# Mutating a minibinder against a DUF3861 family protein

The target is a DUF3861 family protein from Gammaproteobacteria, and the binder is a helical design of 77 residues. All structures and outcomes here are computed, and none has been measured.

Target sequence: MPHQYRVQVQSLDGEAPALQFECQNHDDIFAILALSKGKLAMSEQEQQAFIVGLKLFGEVMMQHRKDELFKEFLPHFKQFMGQLKRTARGQAVGTDPSRE

Starting binder: SEEEVEKRLEELKAEGKELLKILQKDPTDIKAGERAIEVAEEGLRIAEEQDDMIYFYRFSPKGIFLLTYAEEVLAAQ

A model of the two together, with the target as the first chain:
Amino acid sequence: MPHQYRVQVQSLDGEAPALQFECQNHDDIFAILALSKGKLAMSEQEQQAFIVGLKLFGEVMMQHRKDELFKEFLPHFKQFMGQLKRTARGQAVGTDPSRE
Amino acid sequence: SEEEVEKRLEELKAEGKELLKILQKDPTDIKAGERAIEVAEEGLRIAEEQDDMIYFYRFSPKGIFLLTYAEEVLAAQ
Repeated sequence: MPHQYRVQVQSLDGEAPALQFECQNHDDIFAILALSKGKLAMSEQEQQAFIVGLKLFGEVMMQHRKDELFKEFLPHFKQFMGQLKRTARGQAVGTDPSRE
Repeated sequence: SEEEVEKRLEELKAEGKELLKILQKDPTDIKAGERAIEVAEEGLRIAEEQDDMIYFYRFSPKGIFLLTYAEEVLAAQ
């Protein structure tokens, strides 16, 4: 059963609009946030934005993966995730050079 | 078959989750760390081999970060 989330976007520009919606995701996003901490050469805020953004965008993209908007992008997404893996391994202390 | 792939990836996800709990409670458990690496690597390989990208999308975030977490824990030993 997928995980359910409530997303809230609140502008910090004074009396500004807010957006709230509910969505599903096959990942426990908080578990991924915890495991990815310190692995991406980013500030904590950047890592949070990146992981949340990746999972929200990715879930919608997969639901529509046969659409012309996304179809040609999927190989590039796969390449990006490969680079993400290499980046996360390069941040680990004592990384064995034989592991790529 | 897709049914077999889905079943295998679900088994690997479940085992990875349990191994993570073990490593979080006892980071000196080398066998759990080594198994976590194996689970992550096998799941990533299986998912990457599939024509349908949904398997790779669903496994790769947890697989990547389980792999690097287990590697970090073992390197600290």

The binder rests mainly on its third helix, which lays Met53, Phe56, Tyr57, Ile64 and Phe65 against a largely helical surface of the target. Around them, binder Asp52, Lys62, Glu71 and Glu72 form salt bridges with target Arg65, Asp27, Arg89 and Lys39, respectively. Each mutant is made from the best binder so far, the working design, and compared with it.

## S60D

Binder Ser60, in the third helix, only grazes target Met81. How would a version carrying S60D compare?

Its predicted affinity is lower. Aspartate also just brushes Met81, so the contacts explain little. A charge beside a greasy side chain may be costly, and aspartate is a poor helix former.

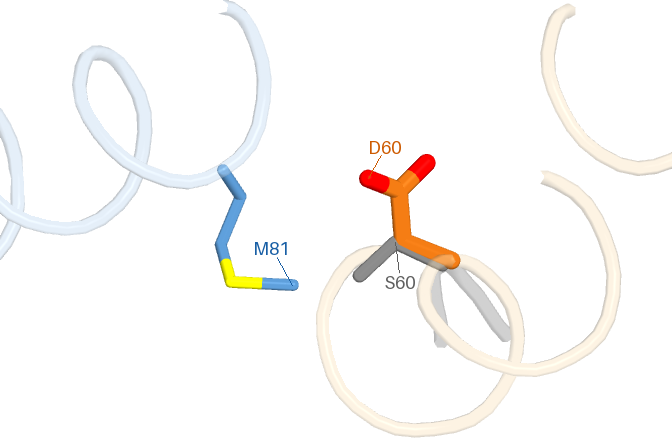
S60D beside target Met81, with the old side chain in gray, the new one in orange and target residues in blue. The close-ups each come from a single predicted structure, whose polar contacts are dashed; the discussion ignores those that don't recur across predictions.

## T68V

Further along the helix, binder Thr68 sits against target Ala88 and Arg89. How does T68V fare?

It closely matches the working design in predicted affinity and is not kept. Valine holds those contacts and also touches target Lys39. The two side chains share a shape, so the hydroxyl seems to matter little.

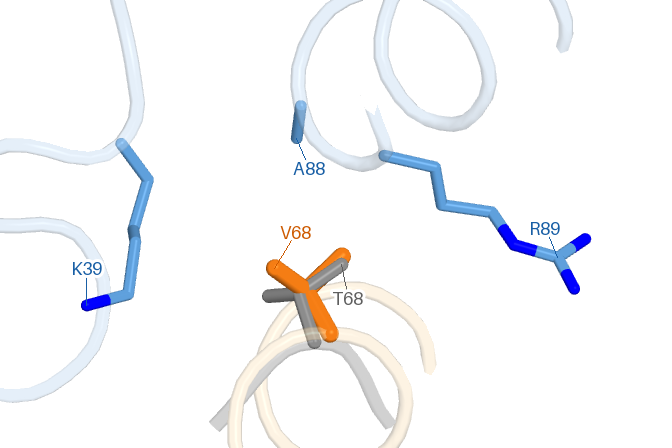
T68V with target Lys39, Ala88 and Arg89.

## P61T

Binder Pro61 lies mid-helix against target Lys55 and Met81. Is P61T a gain in affinity?

Yes, predicted affinity improves, and P61T joins the working design. Threonine trades Met81 for target Ile32 and hydrogen bonds to Lys55, while binder Tyr57 loses a hydrogen bond to that lysine. Threonine probably suits this mixed polar and greasy spot, and it restores the backbone NH that proline denies a helix.

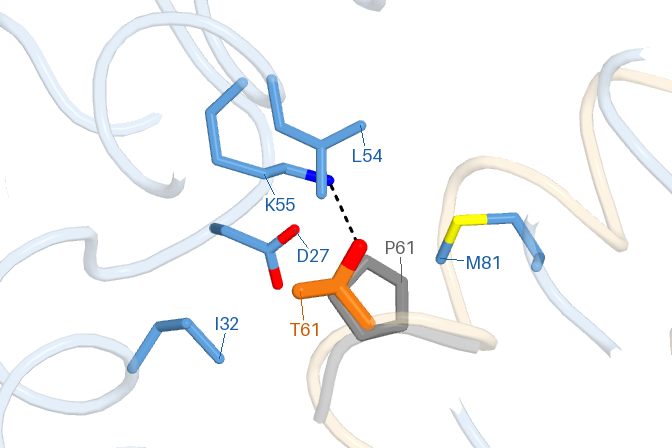
P61T among target Asp27, Ile32, Leu54, Lys55 and Met81.

## L20F

Binder Leu20 reaches from the first helix to target Leu35. Should L20F be avoided?

Not necessarily: it is predicted to be neutral, though it is not kept. The ring adds contact with target Ala34, while binder Lys62 loses its salt bridge to target Asp27. Either hydrophobic side chain appears to serve.

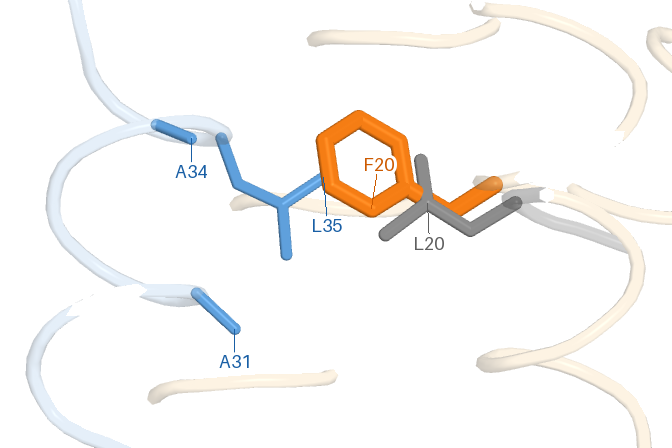
L20F near target Ala31, Ala34 and Leu35.

## Y69F

Binder Tyr69 also leans on target Leu35, from the third helix. Is Y69F enhancing, reducing or neutral?

It is neutral in the prediction, so tyrosine stays. Phenylalanine meets the same leucine, suggesting that the ring does the work without help from the hydroxyl.

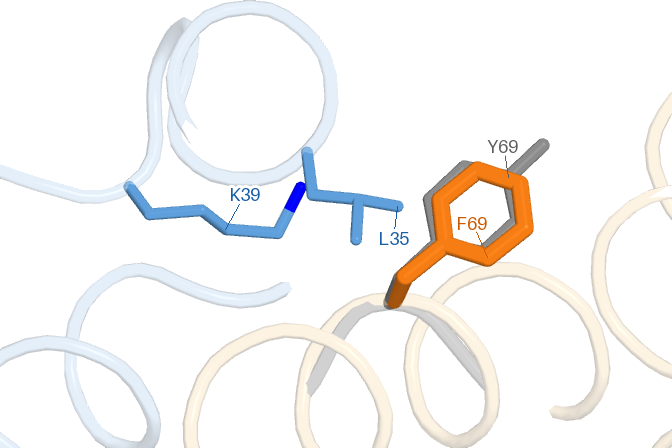
Y69F with target Leu35 and Lys39.

## F56W

Binder Phe56, early in the third helix, nestles against target Phe77, Lys78 and Met81. What would F56W do to affinity?

The modelled affinity is lower. Tryptophan touches the same residues, so its contacts offer no clear explanation. The larger ring may simply fit less comfortably.

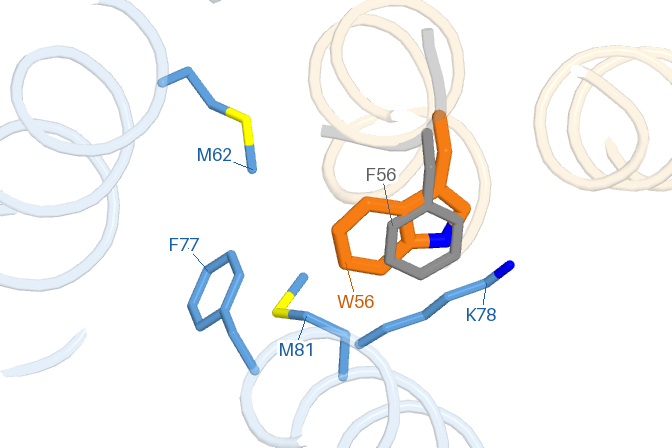
F56W among target Met62, Phe77, Lys78 and Met81.

## F56A

F56A puts a methyl group in place of that same ring beside target Phe77, Lys78 and Met81. How does it compare with the working design?

It is predicted to fall far short. Alanine makes no lasting contact with the target, and binder Ile64 loses touch with Met81. Taken with the tryptophan result, this suggests a hydrophobic space sized for phenylalanine.

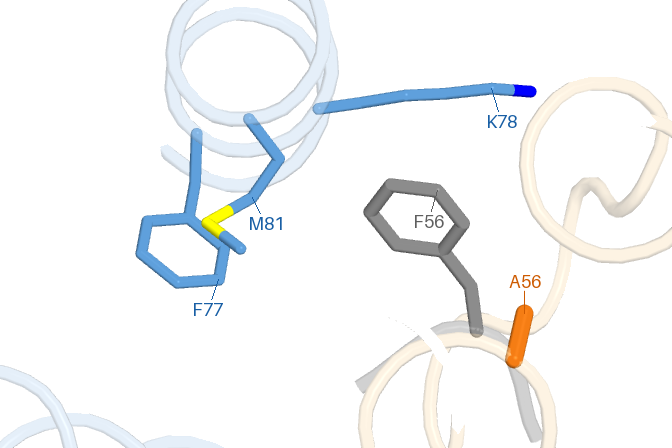
F56A with target Phe77, Lys78 and Met81.

## T68A

Binder position 68 is still a threonine against target Ala88 and Arg89. Does T68A gain affinity?

Yes, computed affinity rises, and T68A is carried forward. Alanine touches target Lys39 and Ala88 and lets go of Arg89, while binder Glu72 now also rests on Lys39. Threonine and valine both branch close to the backbone, so the smaller, helix-friendly alanine may let the surfaces settle together.

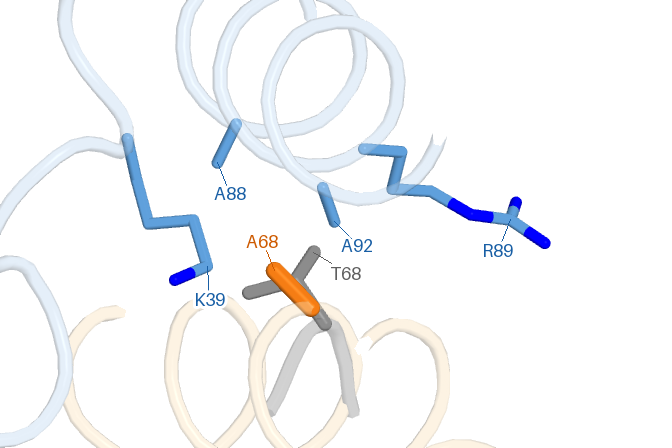
T68A near target Lys39, Ala88, Arg89 and Ala92.

## L67Y

Next door, binder Leu67 lies against target Arg89. Is L67Y a mutation to avoid?

Yes, predicted binding drops. Tyrosine still meets Arg89 but finds no new partner, and farther away binder Ile54 loses contact with target Arg65. The cause is unclear from these contacts.

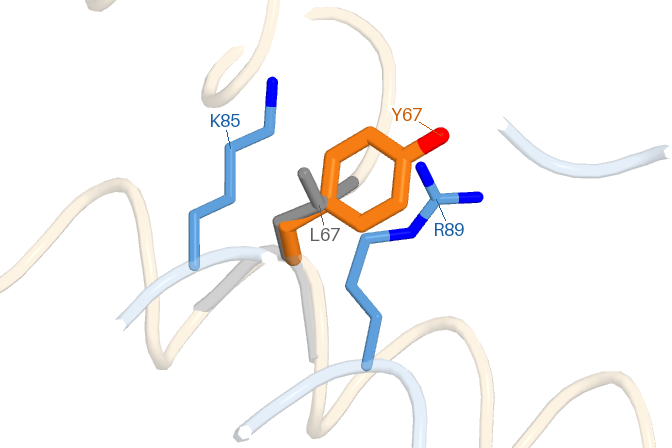
L67Y beside target Lys85 and Arg89.

## R58N

Binder Arg58, in the third helix, rests on target His26 and hydrogen bonds to it. Does R58N enhance affinity, reduce it or leave it alone?

The prediction is neutral, and arginine stays. Asparagine touches His26 without the hydrogen bond, while binder Tyr57 regains one to target Lys55. Arginine's length and charge seem dispensable.

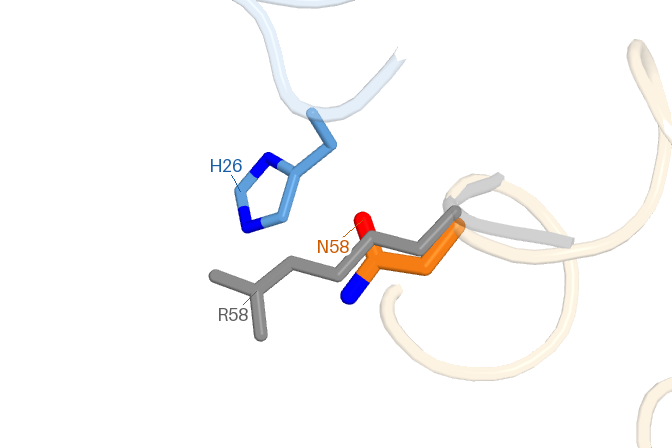
R58N beside target His26.

## A68Y

Binder Ala68 now sits against target Lys39 and Ala88. Imagine the working design with A68Y: how would it compare?

Its predicted affinity is far lower. Tyrosine adds contacts with target Leu40 and Leu84, including a hydrogen bond to the Leu84 backbone, but binder Phe65 loses Lys39 and Ala88. The ring probably crowds its neighbor out. That fits the series here: alanine does best, threonine and valine are intermediate, and tyrosine does worst.

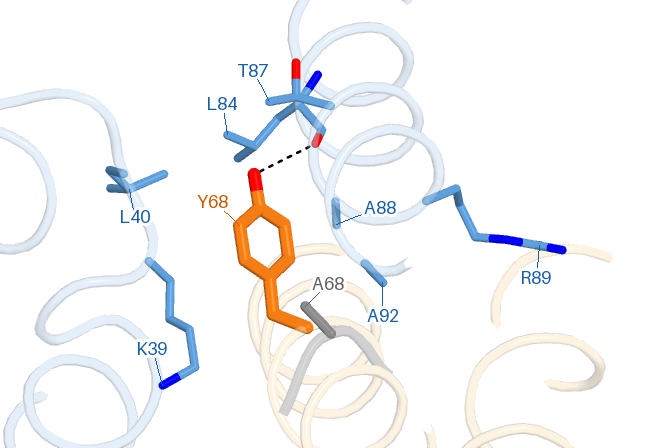
A68Y among target Lys39, Leu40, Leu84, Thr87, Ala88, Arg89 and Ala92.

## Y57R

Binder Tyr57 lies against target Lys55, Gly58, Glu59, Met62 and Phe77. It hydrogen bonds to the backbone of Lys55 and Glu59, and to the Glu59 side chain. How does Y57R measure up?

It falls far short in predicted affinity. Arginine forms salt bridges with target Asp27 and Glu59, but it loses Phe77 and brings a positive charge close to Lys55. The ion pairs apparently cannot replace a well-seated aromatic ring.

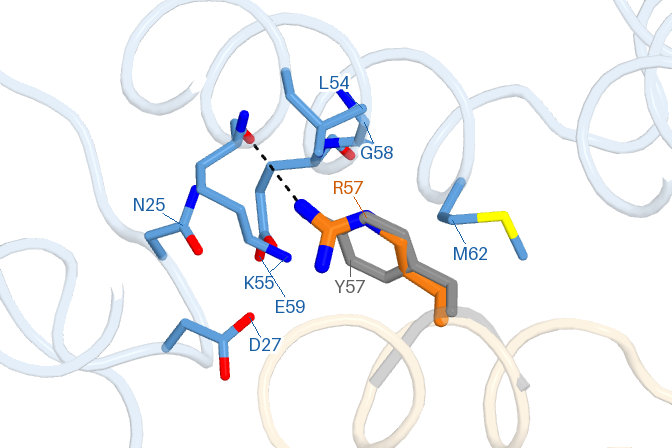
Y57R among target Asn25, Asp27, Leu54, Lys55, Gly58, Glu59 and Met62.

## K62F

Binder Lys62, midway along the third helix, makes a salt bridge with target Asp27. Does K62F raise affinity?

Yes, modelled affinity improves, and K62F enters the working design. Phenylalanine settles on target Leu35. From the first helix, binder Lys13 takes over the Asp27 salt bridge and hydrogen bonds to the backbone of target His26, while binder Lys17 meets target Asp28. Binder Glu48 loses target Lys78, and binder Phe65 loses target Ile32. The gain plausibly comes from covering more hydrophobic surface while Asp27 keeps a partner.

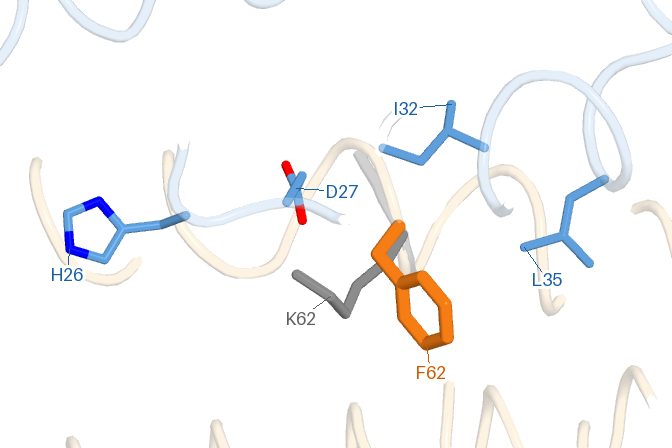
K62F with target His26, Asp27, Ile32 and Leu35.

## I64H

Binder Ile64 sits in the third helix against target Met81 and Lys85. Should we steer clear of I64H?

Yes, predicted binding drops sharply. Histidine keeps Lys85 but loses Met81, and binder Tyr57 gives up a hydrogen bond to target Glu59. A flat, polar ring is probably a poor substitute for isoleucine against methionine.

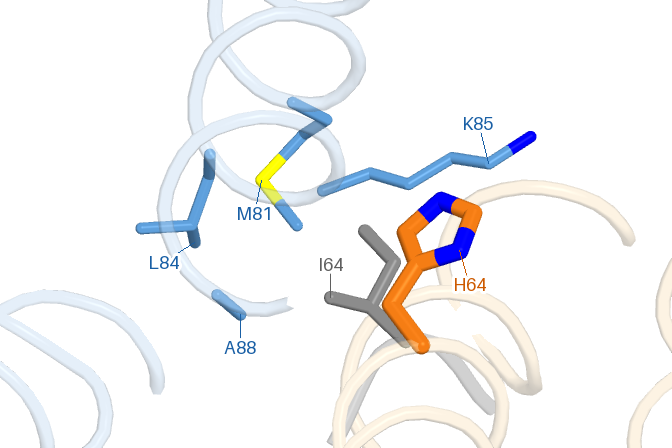
I64H near target Met81, Leu84, Lys85 and Ala88.

## D52E

Binder Asp52, in the loop before the third helix, forms a salt bridge with target Arg65. Where does D52E fall: enhancing, reducing or neutral?

It is computed to be neutral and is not adopted. Glutamate makes the same bridge, so the loop seems to accommodate either length.

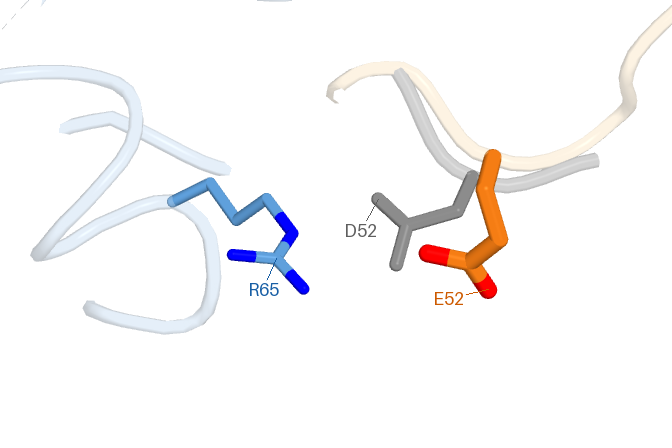
D52E with target Arg65.

## A75I

Binder Ala75, near the end of the third helix, has no consistent contact with the target. How would an A75I version compare?

Predicted affinity is roughly unchanged, and alanine stays. Isoleucine reaches target Val93, but this peripheral contact seems to add little.

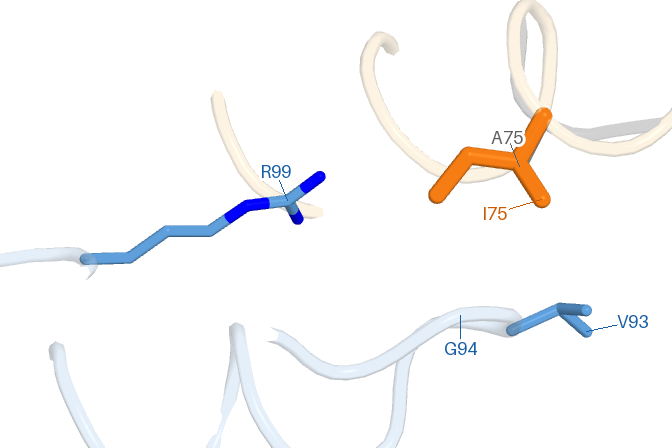
A75I near target Val93, Gly94 and Arg99.

## E72A

Binder Glu72, also late in that helix, rests on target Lys39 and forms a salt bridge with it. How does E72A stand against the working design?

The two are closely matched in predicted affinity, and glutamate stays. Alanine only skims target Lys39 and Ala92. The bridge may be worth little because water competes for both charges.

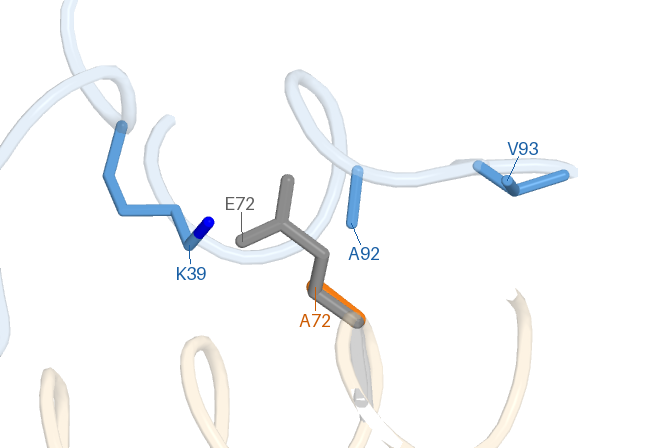
E72A with target Lys39, Ala92 and Val93.

## What this target wants from a binder

The best design carries P61T, T68A and K62F. It is predicted to bind far better than the start, and its interface is modelled with confidence.

Final binder: SEEEVEKRLEELKAEGKELLKILQKDPTDIKAGERAIEVAEEGLRIAEEQDDMIYFYRFSTFGIFLLAYAEEVLAAQ

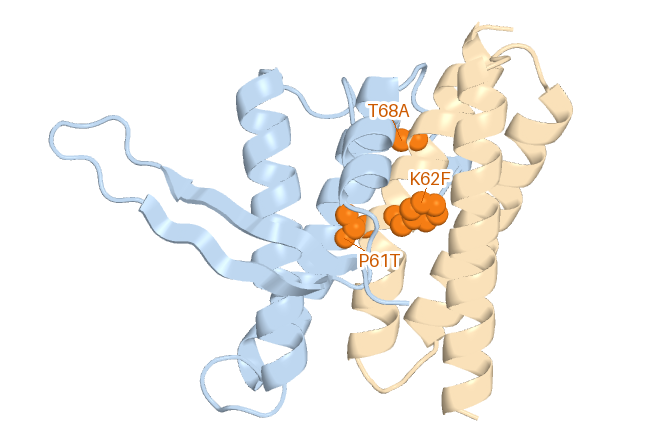
The final complex, with the target in pale blue, the binder in pale orange and side chains that differ from the start as orange spheres.

The predictions favor a closely fitted hydrophobic face on the binder's third helix. They call for phenylalanine at 56 against target Lys78 and Met81, tyrosine at 57 beside target Gly58, Met62 and Phe77, and isoleucine at 64 on target Met81. Binder Phe65 also makes broad contact, between target Leu35 and Leu84, though it is never mutated here.

Around that core, they favor threonine over proline at 61, by target Ile32 and Lys55, and a small residue at 68, against target Ala88. Phenylalanine is preferred to lysine at 62, where it joins binder Leu20 and Tyr69 on target Leu35, with binder Lys13 and Lys17 pairing with target Asp27 and Asp28. Binder positions 20, 52, 58, 69, 72 and 75 tolerate the substitutions tried.

The predictions argue against enlarging or shrinking the ring at 56, and against arginine at 57, aspartate at 60, histidine at 64 and tyrosine at 67 or 68. On this surface, extra contacts and salt bridges appear to count for less than side chains that fit.